# Substitutions in a nanobody directed at a Bacteroidota cupin protein

The binder covered a patch of loops, with an adjoining strand and helix, on a cupin domain-containing protein from Bacteroidota. All structures and binding effects reported here were computed, and none was measured.

Target sequence: MNVFHQLESTPEKEIFGGWFGRMIHGENMTISYFRAKAGSILPRHSHPHEQISTVLEGELELTIGEETRICRLGDVAVIPSNVEHQARALTDVRVMDVFAPVREDYR

Starting nanobody sequence: QVQLQESGGGLVQAGGSLRLSCTVSGRTSSVKAMGWFRQAAGKGREFVAAMLLLSGTTYHTDSVKGRFTISKDSAKNTMYLQMNSLKPEDTAVYYCAHSERSFLEVFDPSNYNWGQGTQVTVSS

Modelled complex:
């Protein structure tokens, strides 16, 4: 198992229309680096994985439960397990997500 | 091949609840997503809810948000749709569906194989 990774040589995977991610998996967690073009929508959904999202570039409209915010560089959101959330890219965005447990579906 | 057996439909007063069940048999390992669609009289089938089985990710159409919940019992190979706070406009034939396709196609009815449907009627 490689413990060092180079992000730019990690394959990109489209996980929903317009949302492209590069994934690194540990034993108990997954980190995903997503990009999306302005106007892309990740529809309202929930999953058992706890998720922490931080915006690396651009403006992301993030709805978690009933609360909506525009998130920018340095904004961090915690999405508890099984809480509905959705995202809308207001600009081109880059977002880093951490999931626990591992997102087996992203492998 | 995969077989679906739906149950739990019926007549209920507005504000009431029903739980639909869909039991899956056959090549269950090929199933990547499951969901519920509904068809009101004179209309096409519309998406209600879906689940991606490996991740547990769920989707619900906006008109049922907070009222309907999709879930599964893997030991029984059964998917459920819990329907609360029912309204007359929820009256429809509800279809259980399955797909071998990934998350990208969860809303597209053409990528699903269907059960026979169960009638839900909500009286005012």
């Amino acid at each position: 198992m490689n413990v060092f990774h180079q992000l730019e040589s990690t394959p990109e995977k489209e996980i929903f229309g317009g949302w492209f991610g590069r994934m690194i998996h540990g034993e108990n967690m997954t980190i995903s680096y997503f990009r999306a073009k302005a106007g892309s929508i990740l529809p309202r959904h929930s999953h058992p994985h706890e998720q922490i999202s931080t915006v690396l570039e651009g403006e992301l409209e993030l709805t978690i439960g009933e609360e909506t915010r525009i998130c920018r560089l340095g904004d961090v959101a915690v999405i508890p397990s099984n809480v509905e959330h959705q995202a809308r890219a207001l600009t081109d965005v880059r977002v880093m997500d951490v999931f626990a447990p591992v997102r087996e579906d992203y492998r | 091949q995969v077989q679906l057996q739906e149950s739990g439909g019926g007549l209920v007063q507005a504000g009431g609840s029903l739980r639909l069940s869909c039991t899956v048999s056959g090549r269950t390992s090929s199933v990547k997503a499951m969901g519920w669609f509904r068809q009101a009289a004179g209309k096409g089938r519309e998406f209600v809810a879906a689940m991606l089985l490996l991740s547990g990710t769920t989707y619900h159409t906006d008109s049922v948000k907070g009222r309907f919940t999709i879930s599964k019992d893997s030991a029984k190979n059964t998917m459920y749709l819990q329907m609360n706070s029912l309204k007359p406009e929820d009256t429809a034939v509800y279809y259980c569906a399955h797909s071998e396709r990934s998350f990208l196609e969860v809303f597209d009815p053409s990528n699903y194989n269907w059960g026979q449907g169960t009638q839900v009627t909500v009286s005012s």

Residues are numbered sequentially along each chain, without an antibody numbering scheme. The binder's CDR2 loop lay against the target's His45–Pro48 stretch and helical Asp105, while its framework met Arg44 and Glu66. CDR3 reached the target's strand at Ile15 and Phe16, and also Pro43. Each round made one substitution in the best design so far.

Round 1. Leu54Thr replaced a CDR2 leucine that rested against the target's Asp105. Relative to the starting design, it made the nanobody a much poorer predicted binder. No reliable complex was obtained, and the shorter, more polar threonine may have covered too little of the helix.

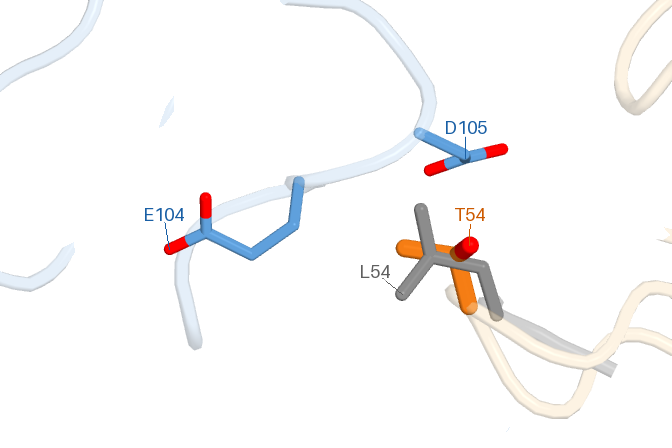
Leu54Thr near the target's Glu104 and Asp105, with the old side chain gray, the new one orange and target residues blue. Throughout, dashed lines are the polar contacts of just the one model drawn; the discussion ignores those that don't recur across predictions.

Round 2. Gly56Asp added a side chain where CDR2 only grazed the target's Ser46, His47 and Pro48. The modelled hold on the target became tighter, and the substitution was carried forward. Aspartate lay against Pro48 without forming a salt bridge, so the gain probably came from added surface contact.

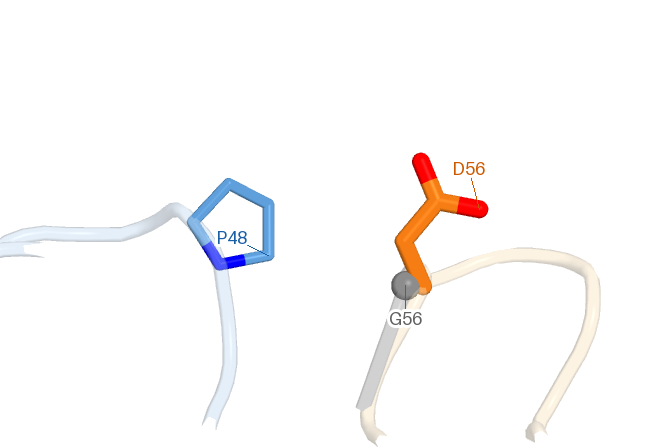
Gly56Asp beside the target's Pro48.

Round 3. Ser55Tyr changed a small CDR2 residue in contact with the target's Asp105. The variant was predicted to bind far less tightly than the best design so far. It could not be placed with confidence, plausibly because a bulky ring did not fit so close to the helix.

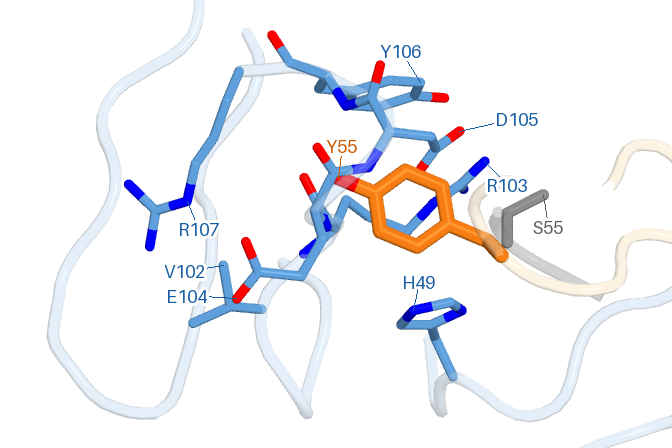
Ser55Tyr overlaid on the earlier design's pose, with the target's His49 and Val102–Arg107.

Round 4. Val106Ala shortened a CDR3 residue that made only slight contact with the target's Phe16. This made the nanobody a much poorer predicted binder, with no dependable binding position. So small a contact did not explain the loss, although valine may have supported the shape of CDR3.

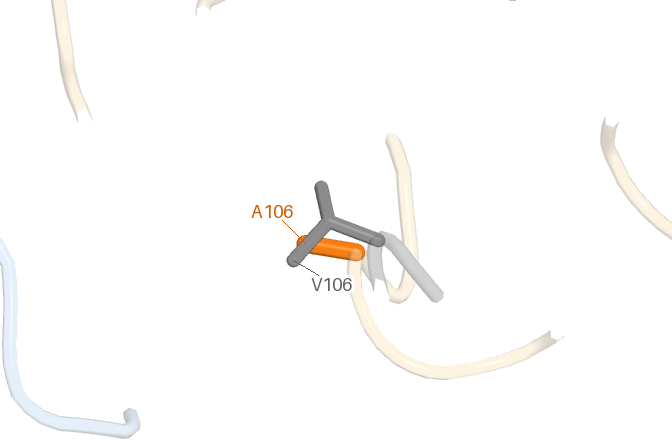
Val106Ala, with no target residue close enough to be drawn.

Round 5. Thr57Leu altered a CDR2 residue lying against the target's His45. The computed hold was far looser, and the binder's placement became uncertain. The longer leucine, which lacks a hydroxyl group, may have suited this polar loop poorly in size or chemistry.

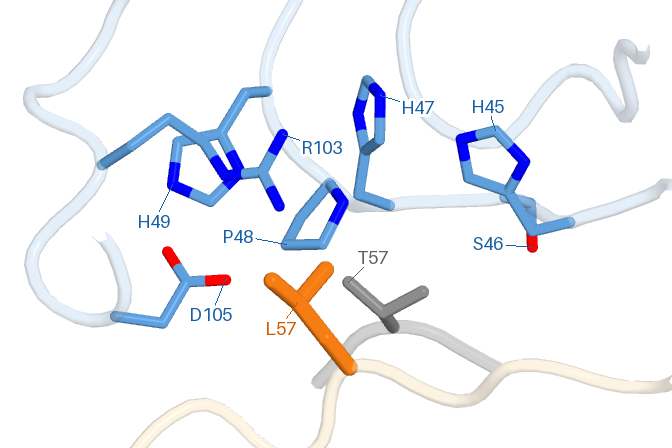
Thr57Leu with the target's His45–His49, Arg103 and Asp105.

Round 6. Leu104Met exchanged a CDR3 leucine that contacted the target's Glu14, Ile15 and Phe16. The variant was expected to bind about as tightly as the best design so far and was not adopted. Methionine only brushed Phe16, suggesting that the leucine's wider contacts contributed little.

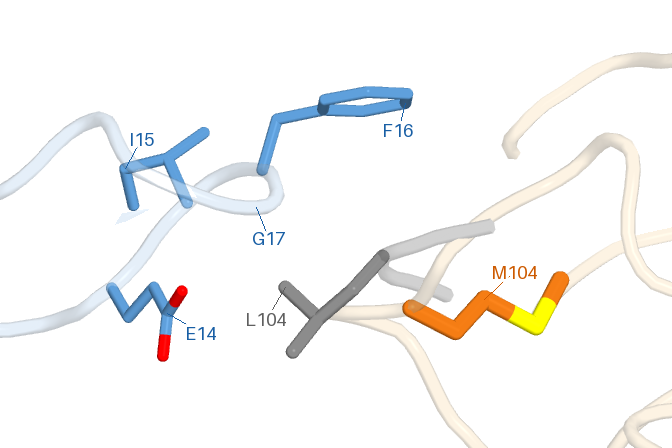
Leu104Met beside the target's Glu14–Gly17.

Round 7. Tyr59Thr removed a CDR2 aromatic ring that sat against the target's His45. It produced a much poorer predicted binder, for which no credible complex emerged. Threonine was probably too short to replace the broad contact that a ring can make with histidine.

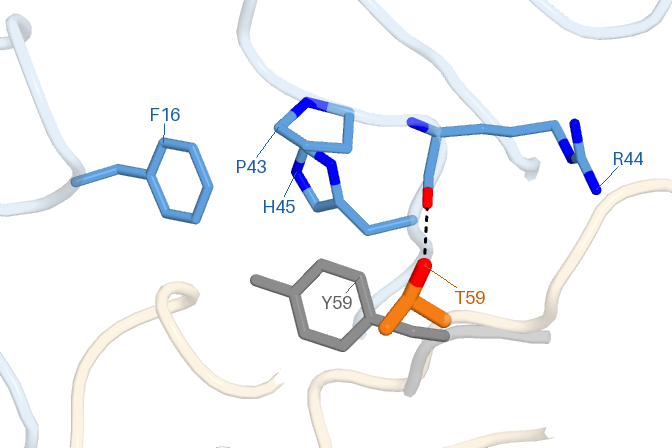
Tyr59Thr with the target's Phe16, Pro43, Arg44 and His45.

Round 8. Leu54Phe enlarged the CDR2 leucine, which by then touched the target's Glu104 as well as Asp105. The modelled hold was far looser, and no reliable arrangement was found. Together with Leu54Thr, this suggested a site fitted to leucine's size and shape.

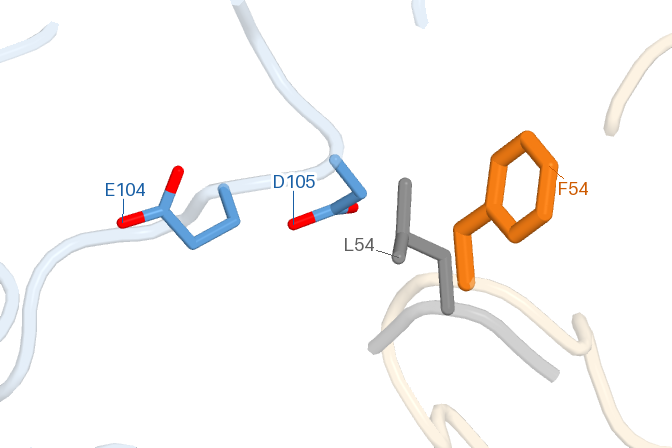
Leu54Phe near the target's Glu104 and Asp105.

Round 9. Leu104Val shortened the CDR3 residue lying along the target's Glu14, Ile15 and Phe16. Predicted binding was about as tight as before, and leucine stayed. Valine retained only the Phe16 contact, again implying that a long side chain was dispensable here.

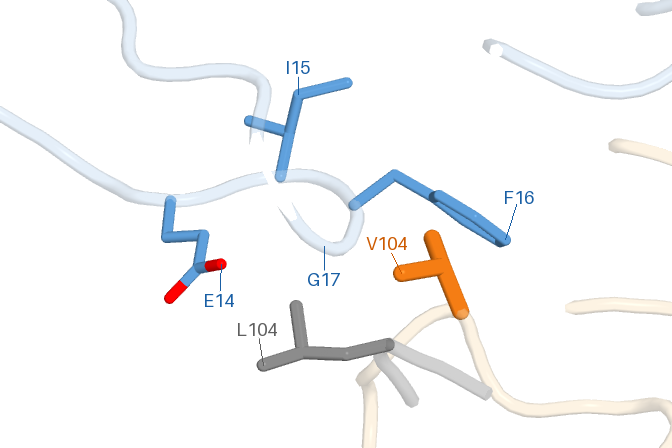
Leu104Val beside the target's Glu14–Gly17.

Round 10. Phe103Met replaced a CDR3 ring that, in the best design so far, only grazed the target's Ile15. The result was an equivalent predicted binder and was not kept. Methionine settled against the target's Ile15 and Tyr106, so a flexible nonpolar chain could apparently stand in for the ring.

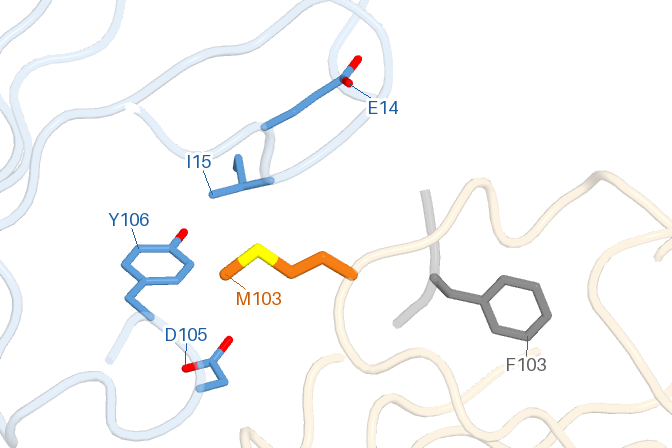
Phe103Met with the target's Glu14, Ile15, Asp105 and Tyr106.

Round 11. Glu105Asp shortened an acidic CDR3 residue that lightly touched the target's Phe16 and Gly17. The computed hold tightened, and the substitution was retained. The new aspartate only skimmed Phe16, but the binder's Phe103 gained contact with the target's Tyr106, while its Leu54 lost contact with the target's Glu104. The benefit may therefore have been indirect, arising from a small shift in how the loops sat.

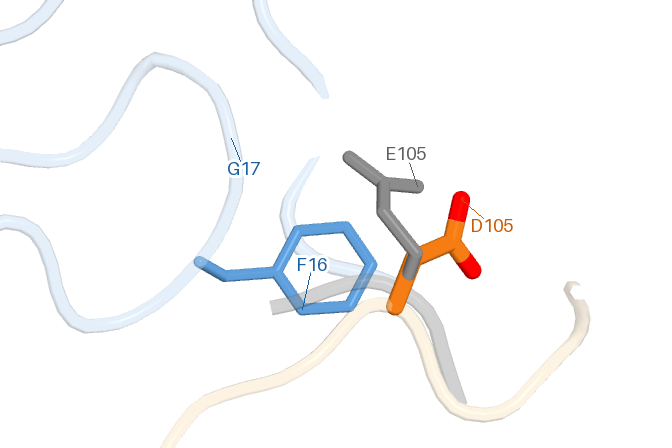
Glu105Asp near the target's Phe16 and Gly17.

Round 12. Leu104Pro changed a CDR3 leucine that now made only marginal contact with the target's Phe16. The variant was predicted to bind more tightly and became the best design so far. Proline's contact was equally slight and did not account for the gain. Its ring restricts the backbone, which may have steadied CDR3 in a way that methionine and valine could not.

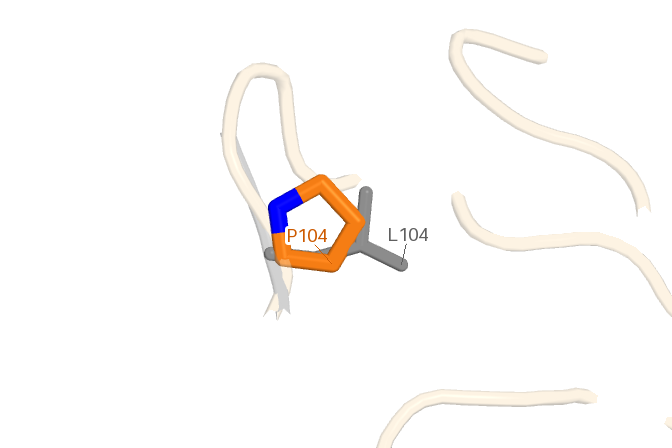
Leu104Pro, with no target residue near enough to be shown.

Round 13. Phe107Pro replaced a CDR3 ring that contacted both Phe16 and Pro43 of the target. This made the nanobody a much poorer predicted binder. Proline kept Phe16 but lost Pro43. Elsewhere, the binder's Thr61 gained a backbone hydrogen bond to the target's Arg44, and its Val106 closed onto Phe16. These gains apparently could not offset the missing ring or a possible distortion of the loop.

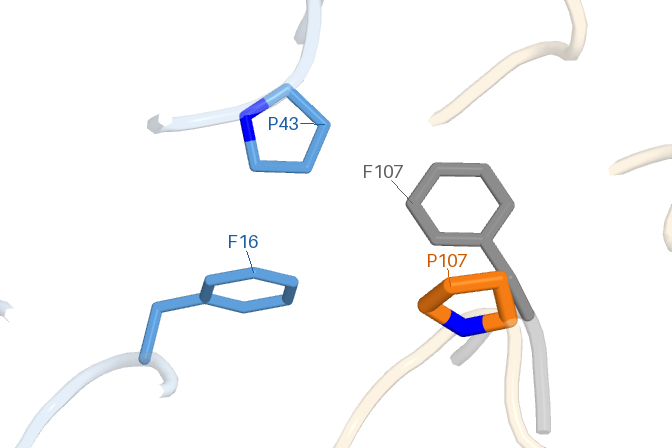
Phe107Pro with the target's Phe16 and Pro43.

Round 14. Phe103Trp enlarged the CDR3 ring that now rested on the target's Ile15 and Tyr106. The modelled hold was far looser. Tryptophan kept both contacts and also reached the target's Asp105, so lost contact was not the explanation. The larger ring may have crowded the site.

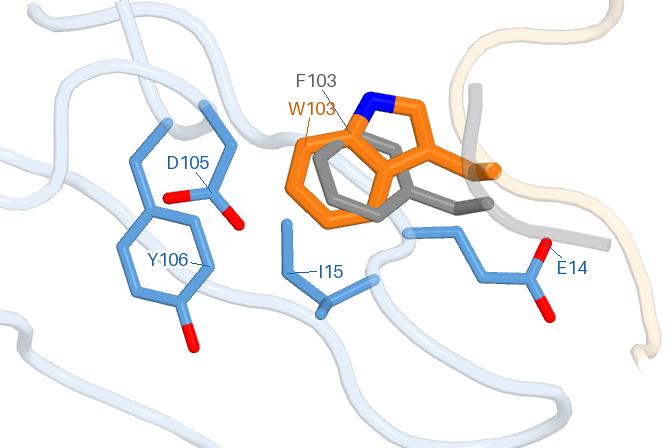
Phe103Trp with the target's Glu14, Ile15, Asp105 and Tyr106.

Round 15. Thr58Ile altered a CDR2 residue with two kinds of hydrogen bond to the target's Ser46, one between backbones and one involving side-chain atoms. The variant was expected to bind about as tightly as the best design so far, and threonine was kept. Only the backbone bond remained, suggesting that the hydroxyl group mattered little.

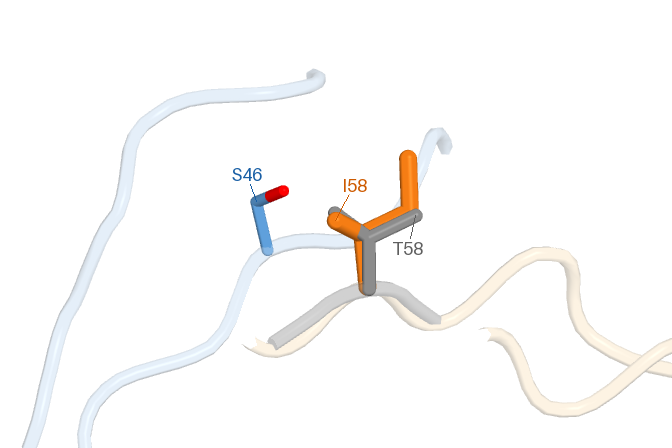
Thr58Ile beside the target's Ser46.

Round 16. Phe107Leu placed an aliphatic side chain where the CDR3 ring spanned the target's Phe16 and Pro43. It gave a poorer predicted binder, though the loss was smaller than with proline. Leucine held Pro43 but lost Phe16. Since each replacement kept just one partner, phenylalanine's advantage probably lay in reaching both.

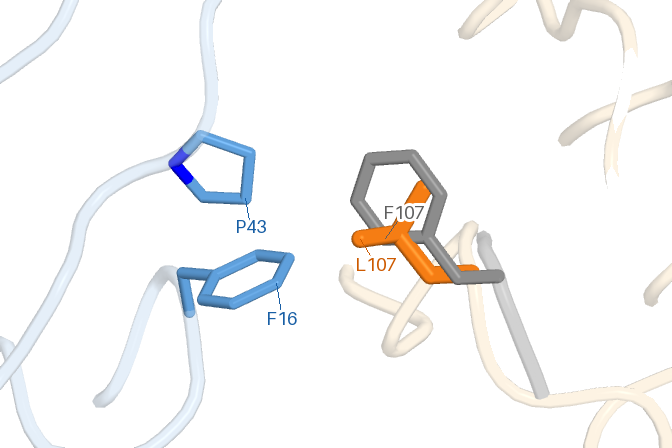
Phe107Leu with the target's Phe16 and Pro43.

Round 17. Phe103Asp introduced a charge at the CDR3 position touching the target's Ile15 and Tyr106. The computed hold became far looser. Aspartate lost both contacts and only brushed the target's Glu14. A short acidic group probably could not cover the nonpolar surface and may have been repelled by that glutamate.

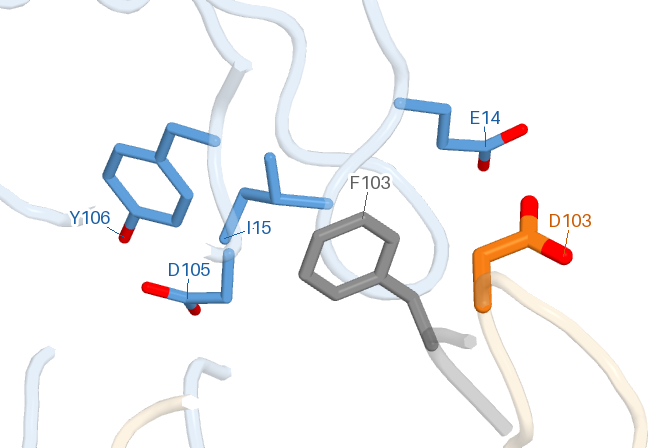
Phe103Asp with the target's Glu14, Ile15, Asp105 and Tyr106.

Round 18. Phe103Tyr added a hydroxyl group to the CDR3 ring lying against the target's Ile15 and Tyr106. The variant was predicted to bind less tightly and was set aside. Tyrosine preserved both contacts and formed a hydrogen bond to the backbone of the target's Asp105. That bond may not have repaid the cost of accommodating a longer, more polar side chain.

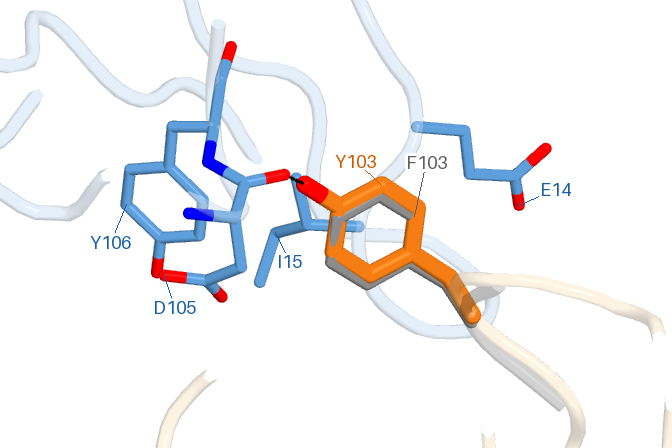
Phe103Tyr with the target's Glu14, Ile15, Asp105 and Tyr106.

The best design overall was Gly56Asp + Leu104Pro + Glu105Asp, reached in round 12. It had a confidently modelled interface and was predicted to bind far better than the starting nanobody.

Final sequence: QVQLQESGGGLVQAGGSLRLSCTVSGRTSSVKAMGWFRQAAGKGREFVAAMLLLSDTTYHTDSVKGRFTISKDSAKNTMYLQMNSLKPEDTAVYYCAHSERSFPDVFDPSNYNWGQGTQVTVSS

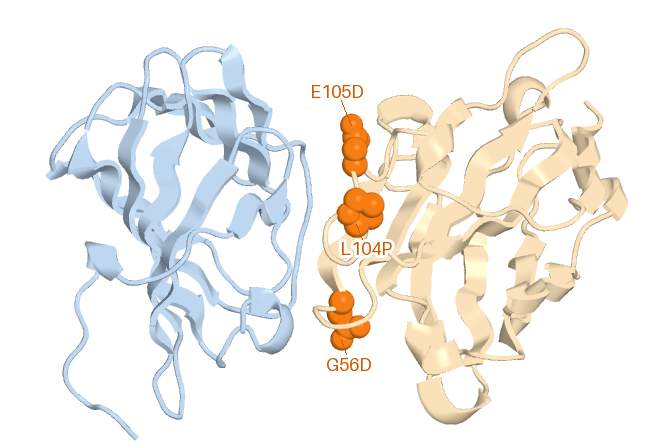
The final complex, with the target pale blue, the binder pale orange and side chains that differ from the start as orange spheres.

In CDR2, the predictions favored leucine at binder position 54 and a small serine at 55 against the target's Asp105, with aspartate at 56 reaching Pro48. They also favored threonine at 57 and aromatic tyrosine at 59 against the target's His45. Position 58 bonded to Ser46 through its backbone and accepted either threonine or isoleucine. The framework contacts were not varied: the binder's His60 made a backbone hydrogen bond to the target's Arg44, its Asp62 formed a salt bridge with Arg44, and its Lys65 formed one with Glu66 while also lying near the like-charged Arg44.

In CDR3, the predictions favored phenylalanine at 107, spanning the target's Phe16 and Pro43. Position 103 called for a medium-sized nonpolar side chain against the target's Ile15 and Tyr106, either phenylalanine or, as tested in an earlier design, methionine. Between these positions, the binder's Pro104, Asp105 and Val106 were preferred despite little direct contact, possibly because they shaped the loop. The predictions argued against resizing residues 54, 55, 57 and 59, trimming 106, removing the ring at 107, or putting a bulkier, more polar or acidic side chain at 103.